Researcher: The target is an NmrA-like domain-containing protein from Hypocreales.

Target sequence: MRIAVAGGGGLGYLLALQLSQAANAYNVVVLSRSARPEFAQLDVQLHVVDYGDHDSLTFALQGVDLAISTISGTEQINLINAAGRARVRVFVPSEFEGSLAKRPSHHDPLDRGSVQAISLLKQWESASRMRYTVFACGIFMERFHPYGLGYLNIGYGSGVSRVGDFLLDINDFTAEYAEHNAKGHPVRVCLTSVYDVVRFIVAAIDLGPRNWPHEFTMRGDRMHVRDVVGTCSRIRNVAFHHHMRQHTELQAYLTYYAQAGDAGRVAYYQRLLATTNGRYDFTKASLNEALEKNGQGDFQPMSLSRWLTNEKDKGEED

Starting minibinder: MTREEIVEVNYRKYFKPALPAIIETIDKILNTGDKKEKHKQAQILLAMILQPRDKYEELVAKNS

Modeller: All structures and effects on binding here are computed predictions, not measurements.

Researcher: Is the binder variant I44->N + E57->K stronger than the starting design?

Modeller: No, it is predicted to be far weaker, so the start remains our baseline. Binder I44, on helix 2, rests against target T255, Y256 and Q259, while binder E57 only grazes target H241 and H243. The variant cannot be placed reliably. Polar asparagine may be a poor substitute for isoleucine's nonpolar surface, though either mutation could contribute.

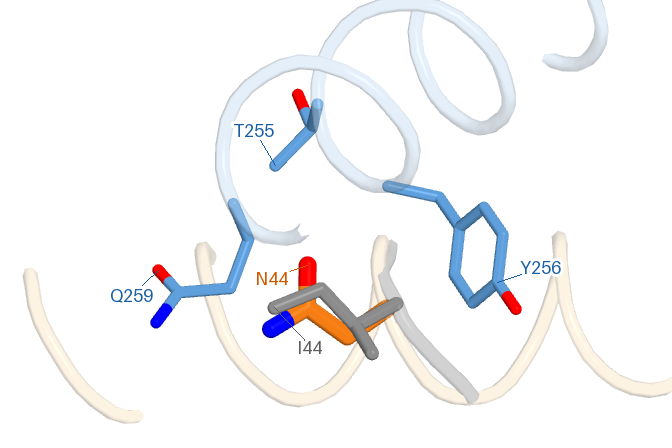
I44->N overlaid on the baseline pose near target T255, Y256 and Q259, with the old side chain gray, the new one orange and target residues blue. Here and below, any dashes link polar atoms that lie close in one sampled model; the description keeps to bonds found in a majority of the models.

Researcher: Which binds more tightly, L50->Y + R53->Y or the baseline?

Modeller: The baseline, by a wide predicted margin. Binder L50 lies against target E249 and Y253, and binder R53 forms a salt bridge with that glutamate. With the tyrosines, no dependable binding arrangement emerges. Two large rings may crowd this stretch, and the charge pairing is no longer possible.

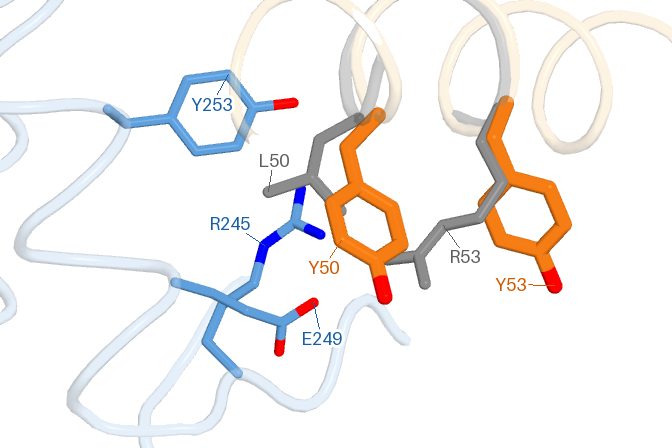
L50->Y + R53->Y overlaid on the baseline pose, with target R245, E249 and Y253.

Researcher: What should Q43->V + E57->Q do to target engagement?

Modeller: Weaken it greatly, according to the prediction, which leaves the binder's position uncertain. Binder Q43 touches target A252 and T255 and hydrogen-bonds to the latter. Valine is shorter, less comfortable in a helix and unable to make that bond. This could explain the loss, but E57->Q is not ruled out.

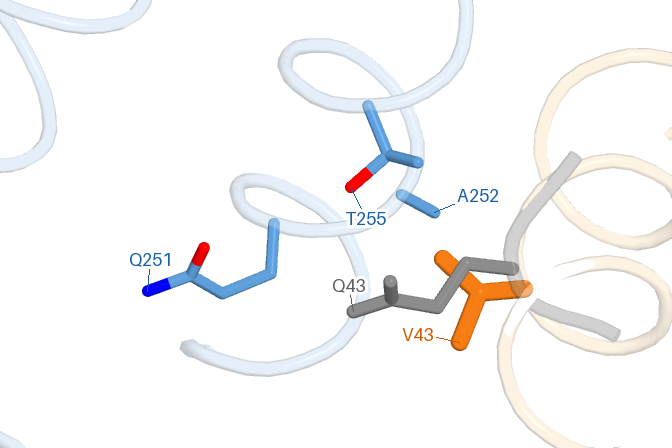
Q43->V beside target Q251, A252 and T255.

Researcher: For binding, is I49->L + E57->S an upgrade or a downgrade?

Modeller: A predicted upgrade, and it becomes the baseline. Where binder E57 only brushes target H241 and H243, serine hydrogen-bonds to H241. A short hydroxyl side chain seems to fit against this strand better than a long acidic one. Binder position 49 has no consistent target contact before or after, although it might help indirectly.

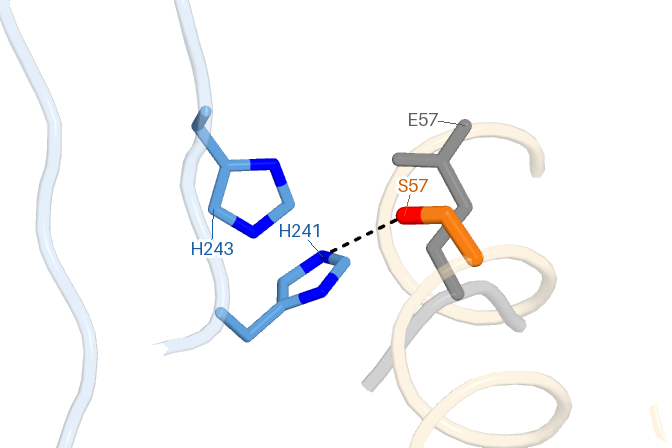
E57->S beside target H241 and H243.

Researcher: Briefly, how does M48->Q + Q51->M affect binding?

Modeller: It improves predicted binding, and both mutations join the baseline. Binder position 48 stays against target Y256. Binder M51 keeps glutamine's packing with target Y253 and Y256 and extends it to Y257. Flexible, nonpolar methionine plausibly suits this aromatic cluster, though the pair shares the credit. Binder Q41 also gains a hydrogen bond to target Q259.

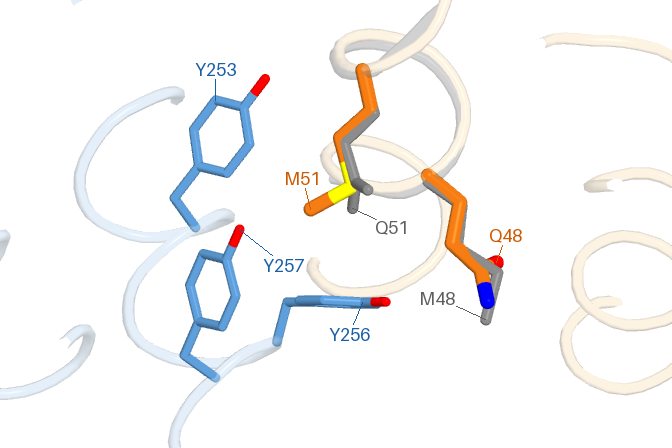
M48->Q + Q51->M with target Y253, Y256 and Y257.

Researcher: Does D34->S + K38->R make a stronger binder than the baseline?

Modeller: No, they are predicted to be equivalent, so the baseline stays. Binder position 34 is in a loop and 38 on helix 2, and neither engages the target steadily in either design. Binder E58 stops packing against target H243, at no apparent cost.

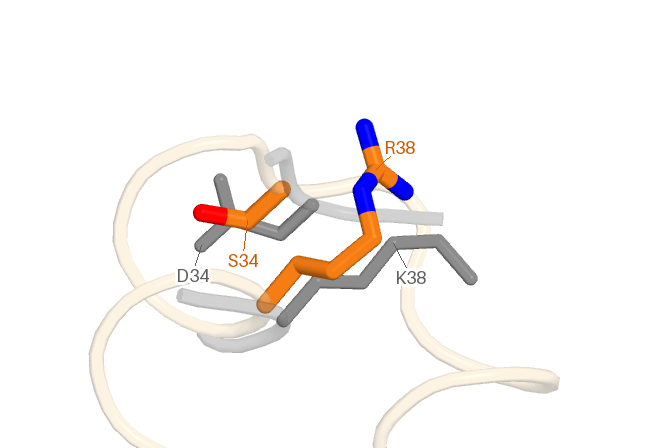
D34->S + K38->R, with no target residue near enough to show.

Researcher: Compare K40->M + L50->F with the baseline. Which holds the target more tightly?

Modeller: The baseline is expected to, by a long way. Binder K40 packs against and hydrogen-bonds to target Q259, whereas methionine merely skims target T255 and Q259. Binder F50 still meets target E249 and Y253, but binder Q41, I44 and L46 lose their contacts with target Q259, T255 and A252, respectively. The missing lysine bond, the bulkier ring or both may loosen the helix's fit.

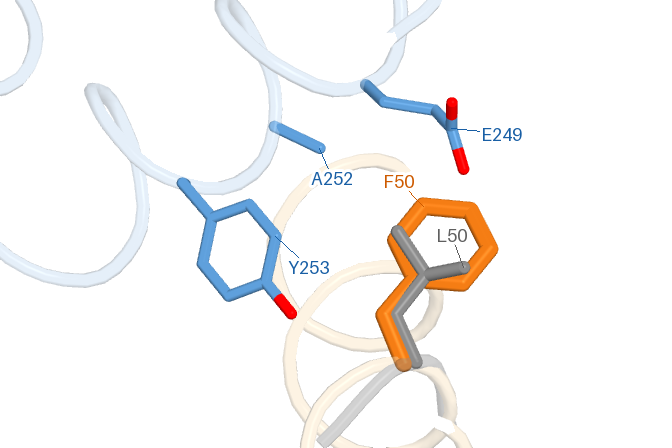
L50->F with target E249, A252 and Y253.

Researcher: Predict the consequence of M51->Q + S57->E for engagement.

Modeller: Weaker engagement is expected. Both positions return to their starting residues. Binder Q51 still packs against target Y253 and Y256, with a backbone hydrogen bond to Y253, but trades packing against target Y257 for a hydrogen bond. Binder position 57 loses its bond to target H241, as does binder Q41 to target Q259. The new polar contacts apparently do not compensate.

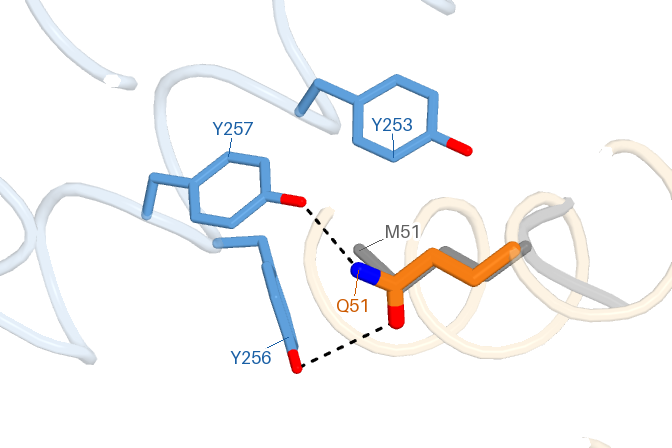
M51->Q among target Y253, Y256 and Y257.

Researcher: Is L46->I + A47->F a step up or down for binding?

Modeller: A large predicted step down, with no convincing placement on the target. Binder L46 touches target A252, and binder A47 nestles among target A252, Y253 and Y256. Alanine probably lets the helices approach closely, leaving no room for a phenyl ring. Isoleucine's branching near the backbone could add strain.

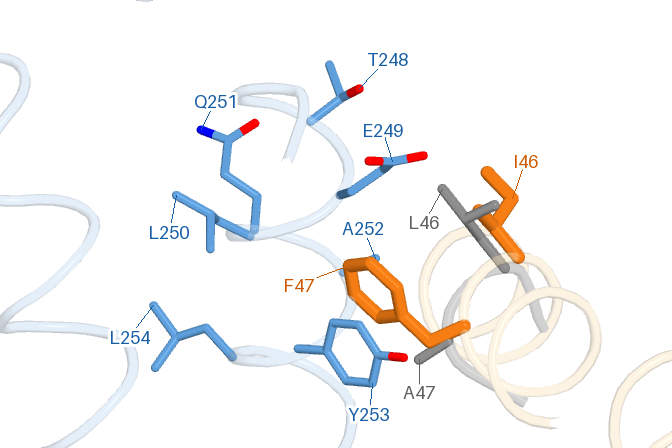
L46->I + A47->F overlaid on the baseline pose, along target T248 to L254.

Researcher: In short, K40->L + Q41->N and binding?

Modeller: The pair sharply impairs modelled binding. Binder K40 and Q41 both hydrogen-bond to target Q259. Leucine leans on target T255 instead, and the shorter asparagine has no stable target partner. Losing both links to that glutamine is a plausible cause.

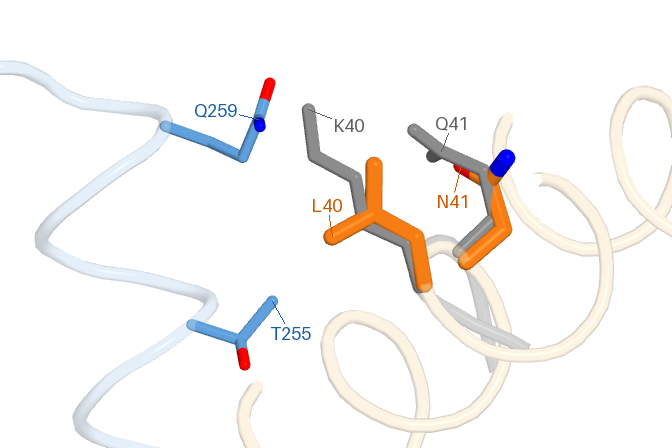
K40->L + Q41->N near target T255 and Q259.

Researcher: Is K40->L + D54->T stronger than the baseline?

Modeller: No, it is predicted to be much weaker, and its pose is unresolved. Besides giving up the lysine, it removes binder D54, which packs against target H243, forms a salt bridge with target R245 and hydrogen-bonds to target Y253. Uncharged threonine is unlikely to replace that network, but its share of the loss is unclear.

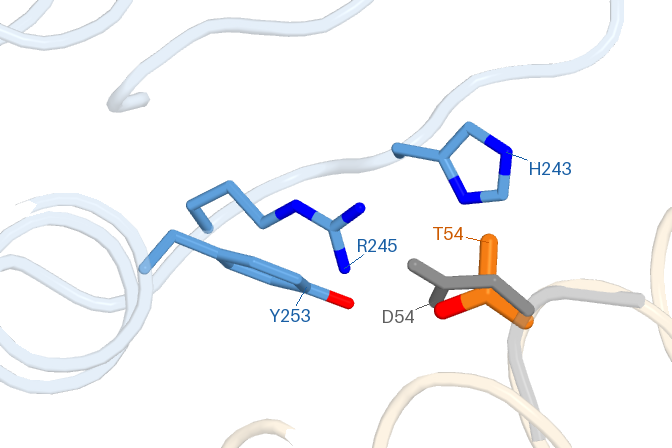
D54->T overlaid on the baseline pose, with target H243, R245 and Y253.

Researcher: Between D54->I + A61->L and the baseline, which is tighter?

Modeller: The baseline is computed to be far tighter; the variant has no trustworthy pose. Isoleucine can make neither of the aspartate's polar interactions. Binder A61 sits against target H241, where leucine might be too large. Either change could be responsible.

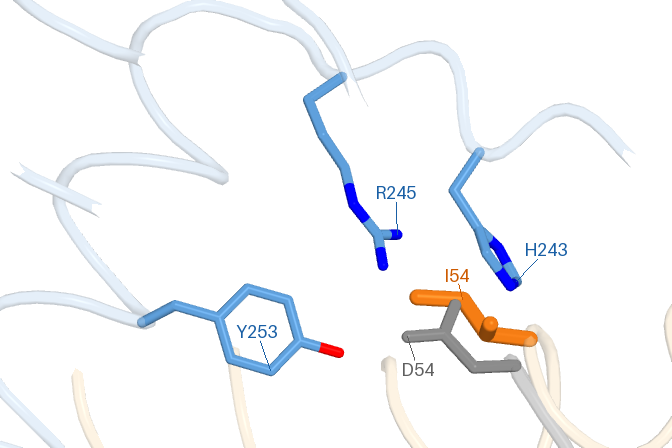
D54->I overlaid on the baseline pose, with target H243, R245 and Y253.

Researcher: How would K40->R + Q43->M change engagement?

Modeller: The prediction is much weaker engagement, in a shifted pose. Binder position 40 leaves target Q259 and only grazes target Y156. Binder position 43 loses target A252 and T255 without finding a steady replacement, and binder Q41 loses its bond to target Q259. Keeping a positive charge at 40 is not enough in this pair, perhaps because methionine cannot replace glutamine's hydrogen bond.

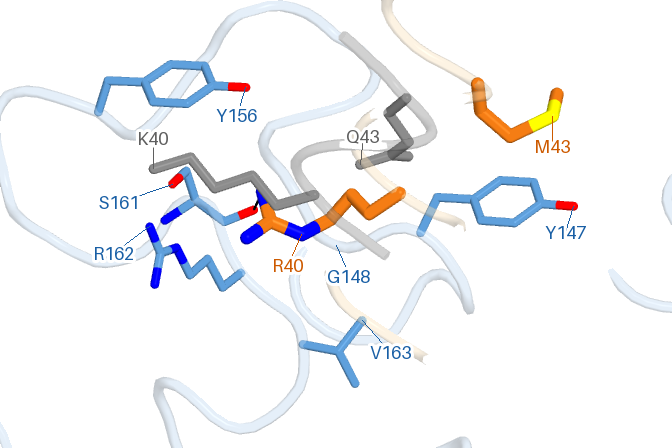
K40->R + Q43->M with the baseline binder overlaid on the variant's pose, near target Y147, Y156 and R162.

Researcher: Would Q41->N + P52->L upgrade or downgrade binding?

Modeller: Neither; it is a predicted sideways move and is not kept. Binder position 41 loses its hydrogen bond to target Q259, while binder D54 gains one to target H243. Neither proline nor leucine at binder position 52 engages the target consistently. The Q41 bond looks dispensable, which suggests, without isolating it, that K40->L is the costlier half of K40->L + Q41->N.

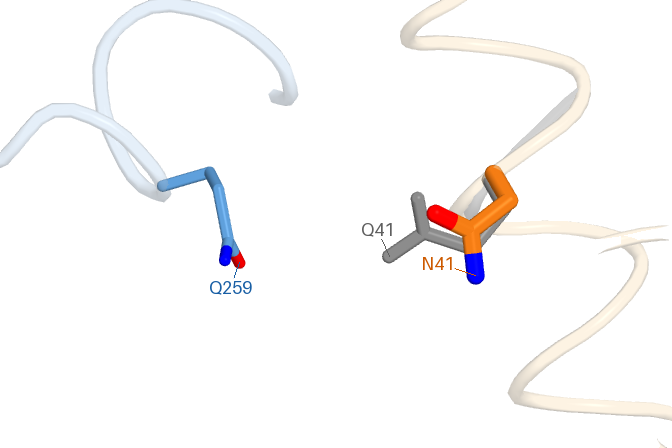
Q41->N beside target Q259.

Researcher: Briefly, what does R53->D + S57->T do to binding?

Modeller: It has no appreciable predicted effect, so the baseline stands. Binder T57 preserves the hydrogen bond to target H241, consistent with a small hydroxyl side chain suiting that spot. Binder R53 pairs with target E249 but also lies near the like-charged target R245; aspartate steadily contacts neither. Lost attraction and lost repulsion may offset each other. The bond from binder Q41 to target Q259 also disappears.

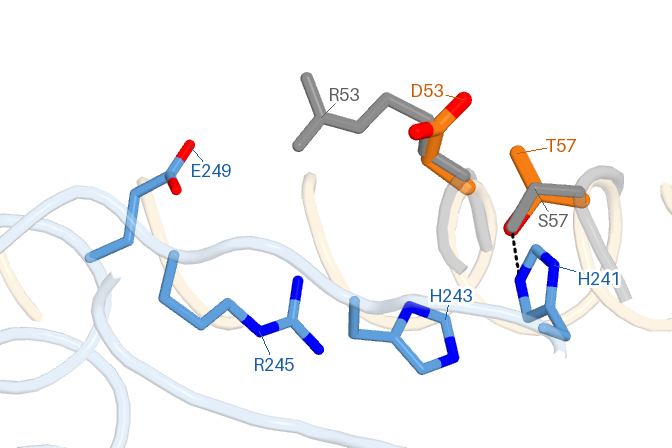
R53->D + S57->T with target H241, H243, R245 and E249.

Researcher: Is A42->K + R53->Q a stronger binder than the baseline?

Modeller: Yes, it is predicted to be stronger and becomes the baseline. Binder position 42 has no steady target contact before or after, and Q53 has none either. Binder L46 gains packing against target E249, while binder Q41 loses its bond to target Q259. Neutral glutamine may avoid both arginine's repulsion from target R245 and any that aspartate would meet from target E249. The contacts do not fully explain the gain, however, and A42->K may contribute.

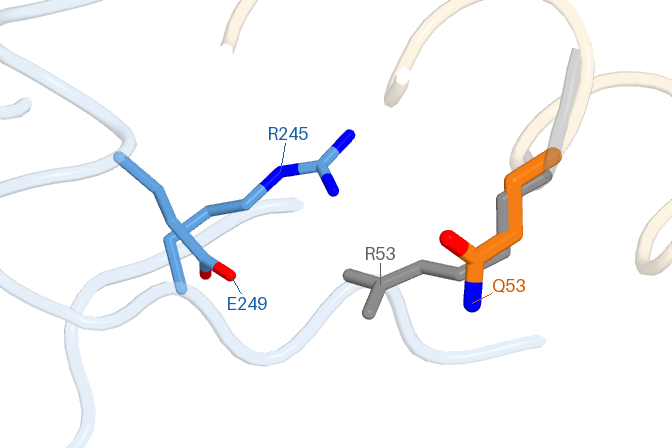
R53->Q near target R245 and E249.

Researcher: Which design ranks highest overall?

Modeller: The one carrying A42->K + M48->Q + I49->L + Q51->M + R53->Q + E57->S. It is predicted to bind far better than the start, with a confidently modelled interface.

Its sequence: MTREEIVEVNYRKYFKPALPAIIETIDKILNTGDKKEKHKQKQILLAQLLMPQDKYSELVAKNS

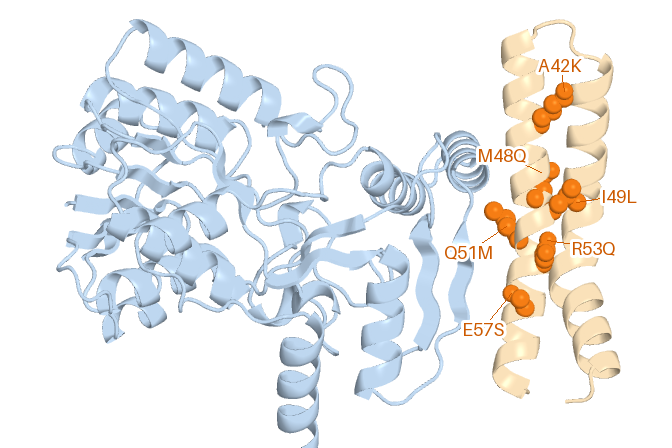
The whole final complex, with the target pale blue, the binder pale orange and side chains that differ from the start as orange spheres.

Researcher: What does this target want from a binder?

Modeller: The predictions favor one binder helix lying along the target's helix and neighbouring strand, although paired mutations make each position's preference an inference. At one end, they favor binder K40 and Q43 as hydrogen-bond partners for target Q259 and T255. In the middle, they favor nonpolar binder I44, L46, L50 and M51, with a small A47, against target A252 and the tyrosines Y253, Y256 and Y257. Binder Q48 adds packing there.

Toward the strand, they favor acidic binder D54 to link target R245 and Y253, serine or threonine at binder position 57 for target H241, and possibly a neutral polar residue at 53. Binder E58 and A61 complete the interface at target H243 and H241.

They argue against aromatic bulk at binder positions 47 and 50, asparagine at 44, and giving up the polar interactions at 40, 43 and 54.